# Mutating a nanobody against a helix-turn-helix protein

The target is a helix-turn-helix protein from Pseudomonadota, possibly a single domain of it.

Target sequence: MELITGAQIRMARGYLRWSIKDLSNKAAIGTTTIKRMESANGVPDIKTSILQKIRLTFEDQGIIFIPQNGAGPGVRLKNPLEADQV

Starting nanobody binder, numbered sequentially along the chain: QVQLQESGGGLVQPGGSLRLSCAASGSSFSGAIMGWYRQPPGKQREWVATISPRGNTIYADSVKGRFAISRDNAKNTVYLQMNDLKPEDTAVYYCNAAVDGRESWGQGTQVTVSS

Folding the sequences together gives this model.
């Protein structure tokens, strides 16, 4: 089971154009907790259940989390962008 | 707001199976992140499994491969299928819903795994 990083949370939130409040509402996690998780680039020092709720919230929106594997960790869209979005 | 009621707990022998149900009432079930937690005797409540509104699942390592969470949005119900039960699985099992920035908890159902 992979744990997502604070950097990946910021990447995913930015990609979706979500505020911290939007993520808070979707995942039912306090905004202060999200700010703390995003404050650094590494795996946040937080309960695994909270990190996995955030992961699932983003995966439901079509985000794939890419682990570090020679290059650094990242995110991508599961589905290609539609023609009217390019 | 979601109101939750667990059922399906009971006494079962090691190696046995049990299916827990959690019936939800109120609005927003289809948009809720649903979860199961458990509290073993004398221990703190611990996370077991989570299922997203679209059906993506994640499990605690201690139950992976043995438990399966599922949901039926038409029936406003989430399930926990528990297979290959062990004495360590003995706990009160709680259903949890997270939606609209809020969490809701059921009252719990007792699962006892004993010969």
């Amino acid at each position: 089971m992979e744990l997502i990083t604070g950097a990946q949370i910021r990447m995913a939130r930015g990609y979706l154009r979500w505020s911290i409040k939007d993520l808070s509402n979707k995942a039912a996690i306090g905004t202060t907790t999200i700010k703390r998780m995003e404050s650094a680039n590494g795996v946040p020092d937080i309960k695994t259940s909270i990190l996995q709720k955030i992961r699932l919230t983003f995966e439901d929106q079509g985000i794939i989390f890419i682990p570090q594997n020679g290059a650094g960790p990242g995110v991508r869209l599961k589905n290609p962008l539609e023609a009217d979005q390019v | 707001q979601v109101q939750l009621q667990e059922s399906g707990g009971g006494l079962v022998q090691p190696g046995g199976s049990l299916r827990l149900s959690c019936a939800a009432s109120g609005s927003s079930f289809s948009g809720a992140i649903m979860g199961w937690y458990r509290q073993p005797p004398g221990k703190q409540r611990e996370w077991v499994a989570t299922i997203s509104p679209r059906g993506n699942t994640i499990y605690a390592d201690s139950v992976k491969g043995r438990f399966a969470i599922s949901r039926d949005n038409a029936k406003n119900t989430v399930y926990l299928q528990m297979n290959d039960l062990k004495p360590e699985d003995t706990a009160v099992y709680y259903c949890n819903a997270a939606v609209d920035g809020r969490e809701s908890w059921g009252q719990g159902t007792q699962v006892t795994v004993s010969s």

All structures and binding outcomes here are computed predictions, with no measurements behind them.

## 1. N56S

Problem: Is N56S predicted to weaken or strengthen binding to the target?

Solution: Weaken. In the starting design, our current lead, Asn56 in the binder's CDR2 loop hydrogen-bonds to Asp60 on a target helix. Serine can also donate a hydrogen bond but may be too short to reach. The mutant cannot be placed reliably, so its contacts are unknown.

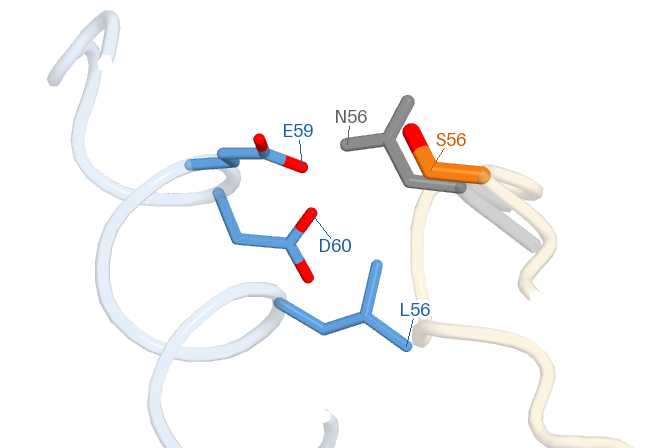
N56S near target Leu56, Glu59 and Asp60, with the old side chain gray, the new one orange and target residues blue. Dashes in these pictures mark polar contacts in a single prediction; only those that persist from model to model count as bonds in the text.

## 2. S52V

Problem: What is the predicted binding consequence of S52V?

Solution: Decline. Binder Ser52, also in CDR2, hydrogen-bonds to target Asp60. Valine has no hydroxyl to offer that carboxylate, which plausibly explains the loss, although the mutant's pose is uncertain.

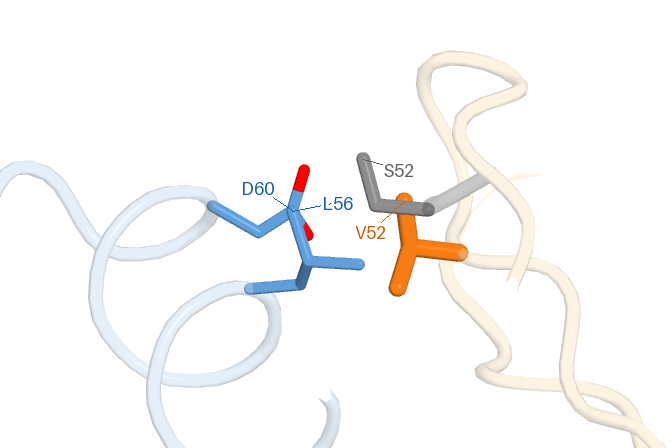
S52V with target Leu56 and Asp60.

## 3. P53R

Problem: Is P53R likely to make the binder stickier toward the target?

Solution: No, it is predicted to be less sticky. Pro53 in CDR2 only grazes target Asp60. Arginine could in principle pair with that acid, yet no dependable pose emerges. Proline's rigid ring may matter more for shaping the loop than for touching the target.

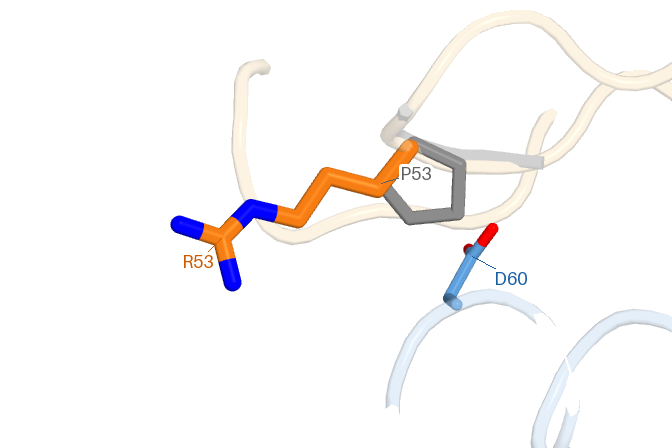
P53R beside target Asp60.

## 4. P53S

Problem: Would P53S be expected to help or hurt the interaction?

Solution: Hurt. Small, polar serine replaces the proline at the edge of target Asp60, and the binding mode is again unresolved. Since a long and a short replacement both lose, the missing ring is the likelier cause.

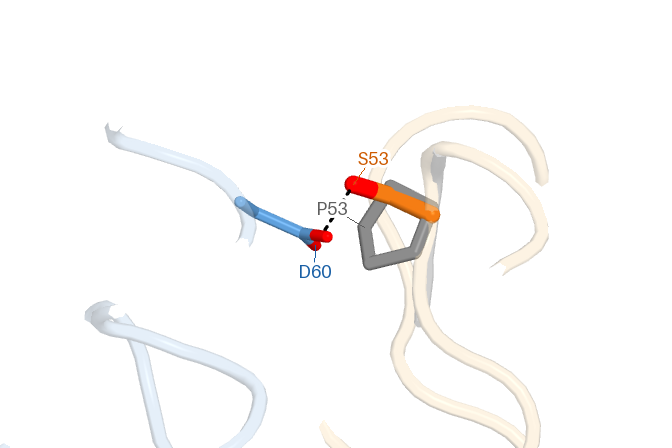
P53S beside target Asp60.

## 5. E103D

Problem: How does predicted affinity change with E103D?

Solution: It falls. Glu103 in the binder's CDR3 forms a salt bridge with Lys53 on a target helix. Aspartate keeps the charge but is one methylene shorter, perhaps too short for the bridge. The mutant's placement is too doubtful to confirm this.

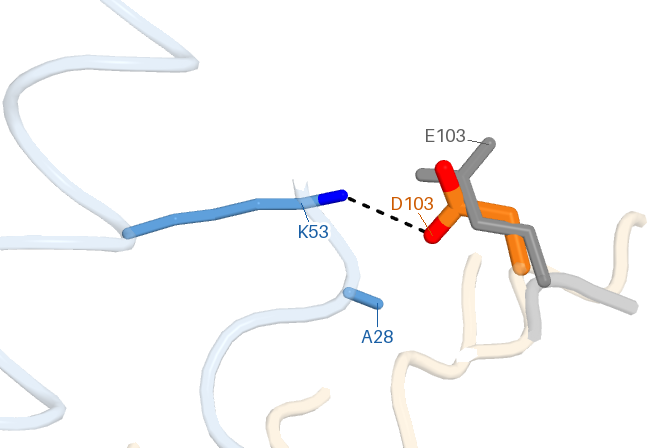
E103D with target Ala28 and Lys53.

## 6. R54K

Problem: Is R54K predicted to weaken or strengthen binding?

Solution: Strengthen. Arg54 in CDR2 rests against target Asp60, hydrogen-bonds to it through the binder's backbone, and also bonds to Asp60's backbone. Lysine keeps all of this, along with a positive charge suited to an acidic neighbor. The unchanged contacts do not explain the gain. This mutant becomes the current lead.

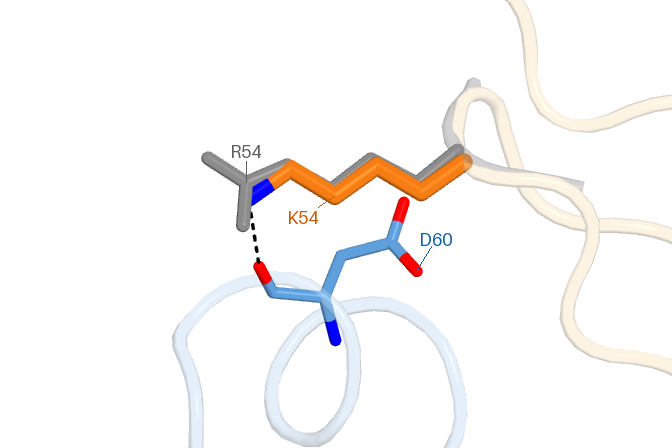
R54K beside target Asp60.

## 7. T50G

Problem: What verdict describes the predicted effect of T50G on binding?

Solution: Improvement, and a large one. Thr50 in CDR2 lies against target Leu56, whereas glycine only brushes Leu56 and Gln52. Other binder residues gain, however: Ile33 now meets Leu56, Ile58 adds packing against target Met1, and framework Asp61 hydrogen-bonds to Met1's backbone.

Removing the branched side chain probably lets the target's helix settle against the neighboring hydrophobic residues. The current lead now carries R54K and T50G.

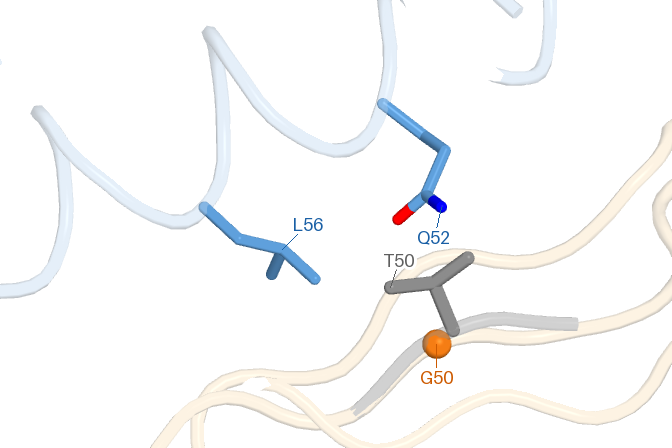
T50G with target Gln52 and Leu56.

## 8. S52D

Problem: Is S52D likely to make the binder stickier?

Solution: No, it is predicted to be far less sticky. In the current lead, Ser52 touches target Leu56 and hydrogen-bonds to Asp60. Like valine, aspartate lacks the hydroxyl donor, and it may also repel Asp60. The mutant has no trustworthy pose in which to check this.

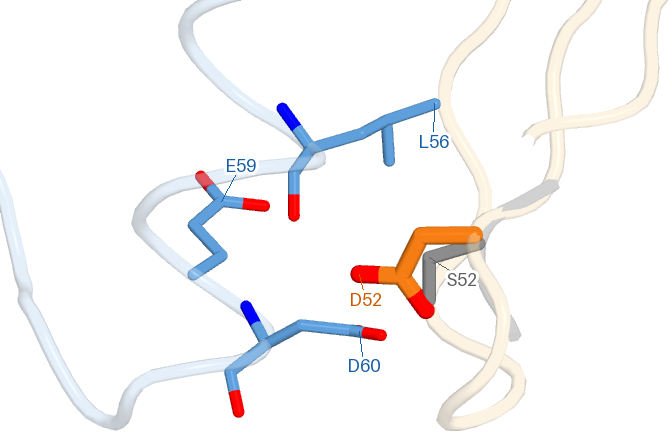
S52D, laid onto the earlier design's pose, with target Leu56, Glu59 and Asp60.

## 9. D100T

Problem: Would D100T be expected to help or hurt the interaction?

Solution: Hurt, considerably. Asp100 in CDR3 makes only glancing contact with target Asn25, as does the neutral threonine. Farther away, binder Ile58 loses packing against target Met1 while binder Asp61 gains some. These shifts do not readily explain so large a loss.

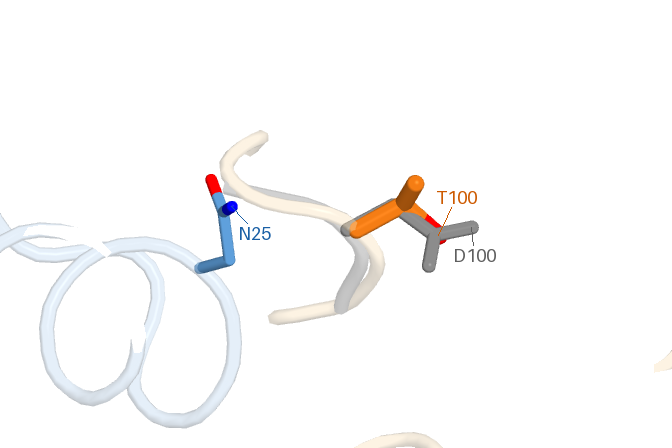
D100T beside target Asn25.

## 10. G101D

Problem: What happens to predicted affinity with G101D?

Solution: It falls sharply. Gly101 in CDR3 forms a backbone-to-backbone hydrogen bond with Asn25 on a target helix. Aspartate loses it and merely skims target Ser24, Asn25, Ala28, Ile29 and Gly30. Binder Ile33 and Ile58 also lose packing against target Leu56 and Met1, respectively. Glycine's small size and flexible backbone may be what permit the close approach.

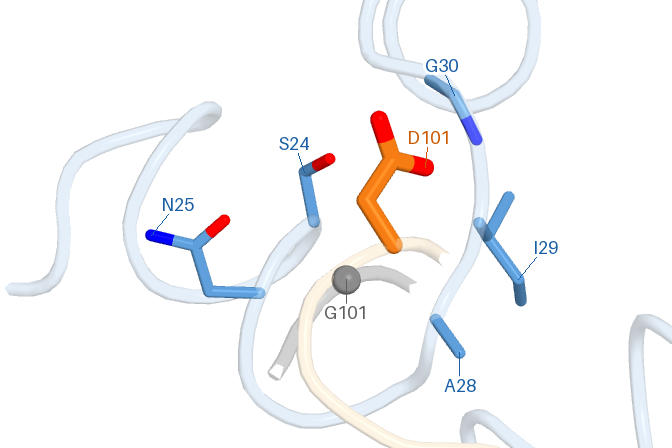
G101D with target Ser24, Asn25, Ala28, Ile29 and Gly30.

## 11. G101P

Problem: Is G101P predicted to weaken or strengthen binding?

Solution: Weaken, by a wide margin. The backbone bond to target Asn25 disappears, leaving a faint touch on Ala28. Proline has a constrained backbone and no amide hydrogen, so it probably cannot reproduce glycine's geometry.

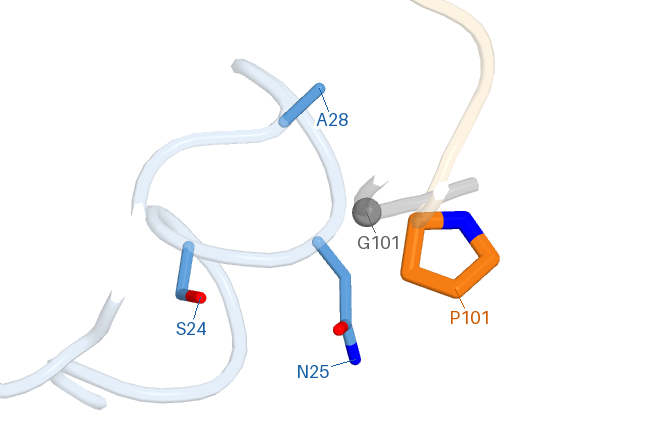
G101P with target Ser24, Asn25 and Ala28.

## 12. G101Y

Problem: What is the predicted binding consequence of G101Y?

Solution: Decline, and a steep one. Tyrosine does lie against target Lys21, Ser24 and Asn25, but the backbone bond is gone and binder Ile33 loses its hold on target Leu56. Acidic, cyclic and aromatic replacements all forfeit that bond, suggesting that the position needs glycine.

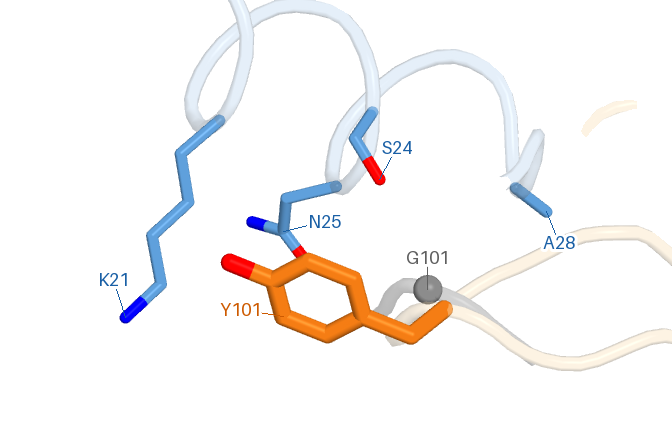
G101Y with target Lys21, Ser24, Asn25 and Ala28.

## 13. A98M

Problem: Is A98M likely to make the binder stickier?

Solution: No, it is predicted to be much less sticky. Ala98 in CDR3 lightly touches target Ala27, Ala28 and Lys53. Such light contact need not mean spare room, and the longer methionine may crowd the site. The mutant's pose is too uncertain to tell.

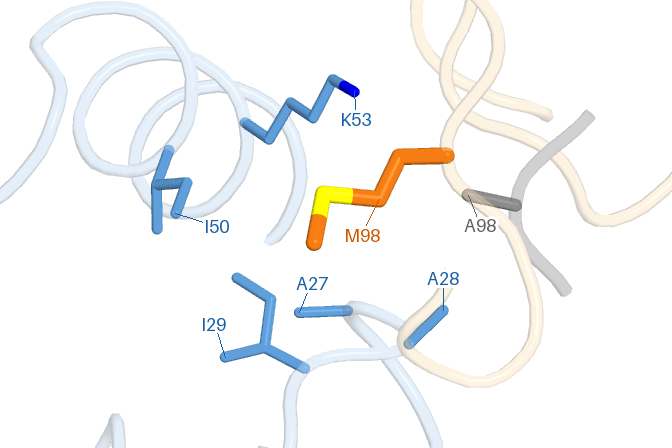
A98M with target Ala27, Ala28, Ile29, Ile50 and Lys53.

## 14. D100Q

Problem: Would D100Q be expected to help or hurt the interaction?

Solution: Hurt, substantially. Glutamine grazes target Asn25 just as aspartate does. As with threonine, binder Asp61 gains packing against target Met1 while Ile58 loses it. Both mutations remove a negative charge, which might support CDR3's shape, but the contacts leave the cause open.

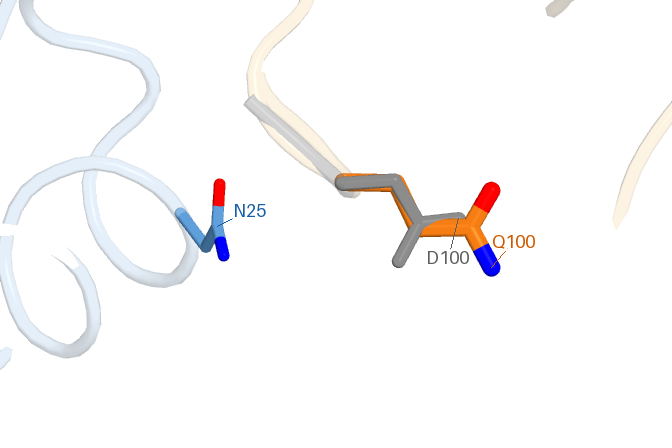
D100Q beside target Asn25.

## 15. R102P

Problem: How does predicted affinity respond to R102P?

Solution: It falls. Arg102 in CDR3 just reaches Ala28 in a target loop, and proline makes no lasting target contact. So little contact is lost that the cause may be indirect, such as a change in the loop's charge or shape.

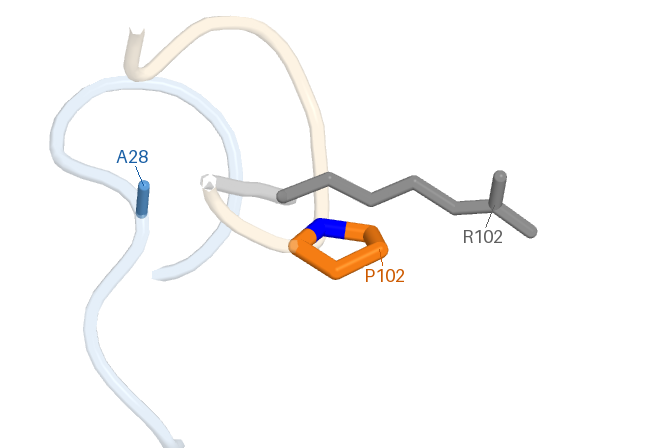
R102P beside target Ala28.

## 16. R102E

Problem: Is R102E predicted to weaken or strengthen binding?

Solution: Weaken, greatly. Glutamate keeps the faint contact with target Ala28, and binder Ser52 gains packing against target Asp60. However, binder Ile33 and Ile58 lose packing against target Leu56 and Met1, respectively. Both replacements remove arginine's positive charge, and reversing it between binder Asp100 and Glu103 may unsettle the loop further.

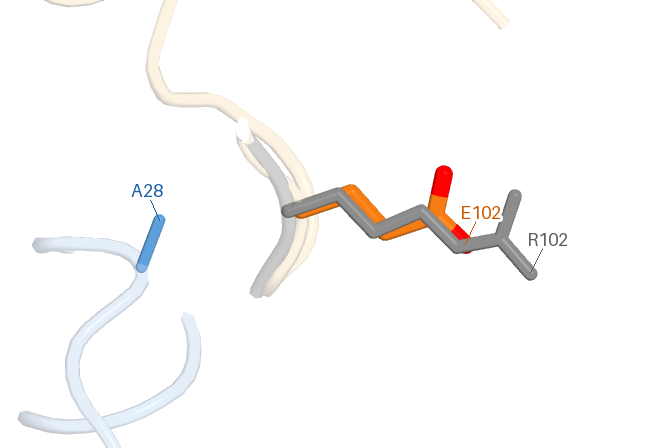
R102E beside target Ala28.

## 17. I33Y

Problem: What verdict describes the predicted effect of I33Y on binding?

Solution: Decline, and a large one. Ile33 in CDR1 makes a hydrophobic contact with target Leu56. Tyrosine is bulkier and has a polar tip, so it may not fit against this helix. No reliable arrangement of the complex is found.

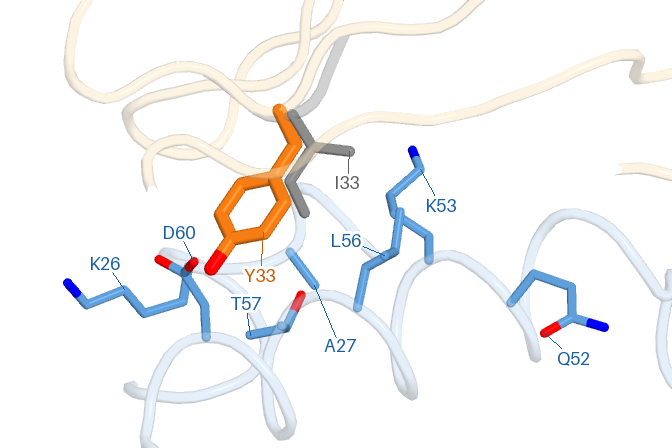
I33Y with target Lys26, Ala27, Gln52, Lys53, Leu56, Thr57 and Asp60.

## 18. S52L

Problem: Is S52L likely to make the binder stickier?

Solution: No, it is predicted to be far less sticky. Leucine might suit target Leu56, which Ser52 touches, but its side chain cannot hydrogen-bond to Asp60. The pose is unresolved, as with valine and aspartate, and together these mutants point to a need for serine's small hydroxyl.

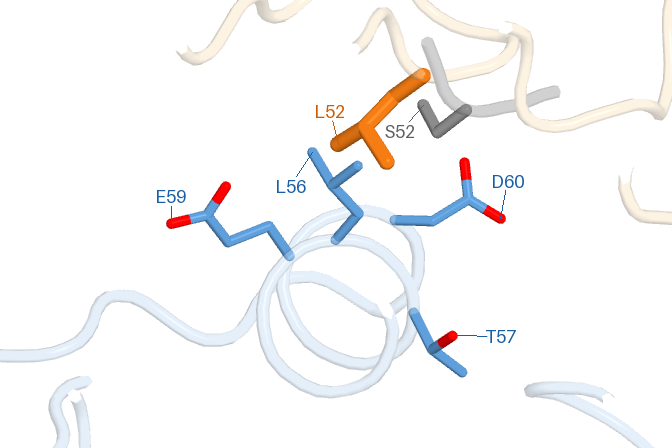
S52L with target Leu56, Thr57, Glu59 and Asp60.

## What does this target want from a binder?

The best design carries R54K and T50G. It is predicted to bind far better than the starting design, and its interface is modelled with confidence.

Final sequence: QVQLQESGGGLVQPGGSLRLSCAASGSSFSGAIMGWYRQPPGKQREWVAGISPKGNTIYADSVKGRFAISRDNAKNTVYLQMNDLKPEDTAVYYCNAAVDGRESWGQGTQVTVSS

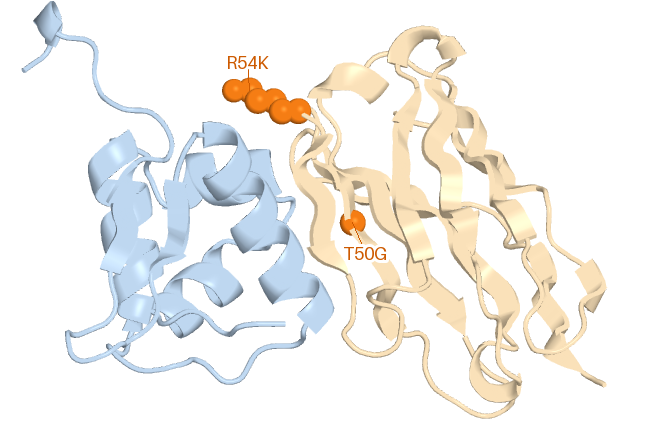
The whole final complex, with the target pale blue, the binder pale orange and the side chains that differ from the start as orange spheres.

Around target Asp60, the predictions favor hydrogen-bonding partners in CDR2: Ser52, Asn56 and, at position 54, lysine over arginine. Pro53 probably holds them in place.

At target Leu56, they favor aliphatic packing from binder Ile33 and Ile58, with glycine at 50 apparently making room. Ile58 also meets target Met1, Gln52 and Arg55. The framework contributes too, though no mutant tests it: Trp47 lies against target Met1, Ser49 and Gln52, Tyr37 against Ser49, and Asp61 bonds to Met1's backbone.

In CDR3, the predictions favor Gly101 for its backbone bond to target Asn25, and the full reach of Glu103 for the salt bridge to target Lys53.

They disfavor added bulk at binder positions 33, 98 and 101, hydrophobic or acidic residues at 52, and shorter side chains at 56 and 103. Light contact is no sign that a position is free to change: every tested replacement of Pro53, Ala98, Asp100 or Arg102 lowers predicted binding.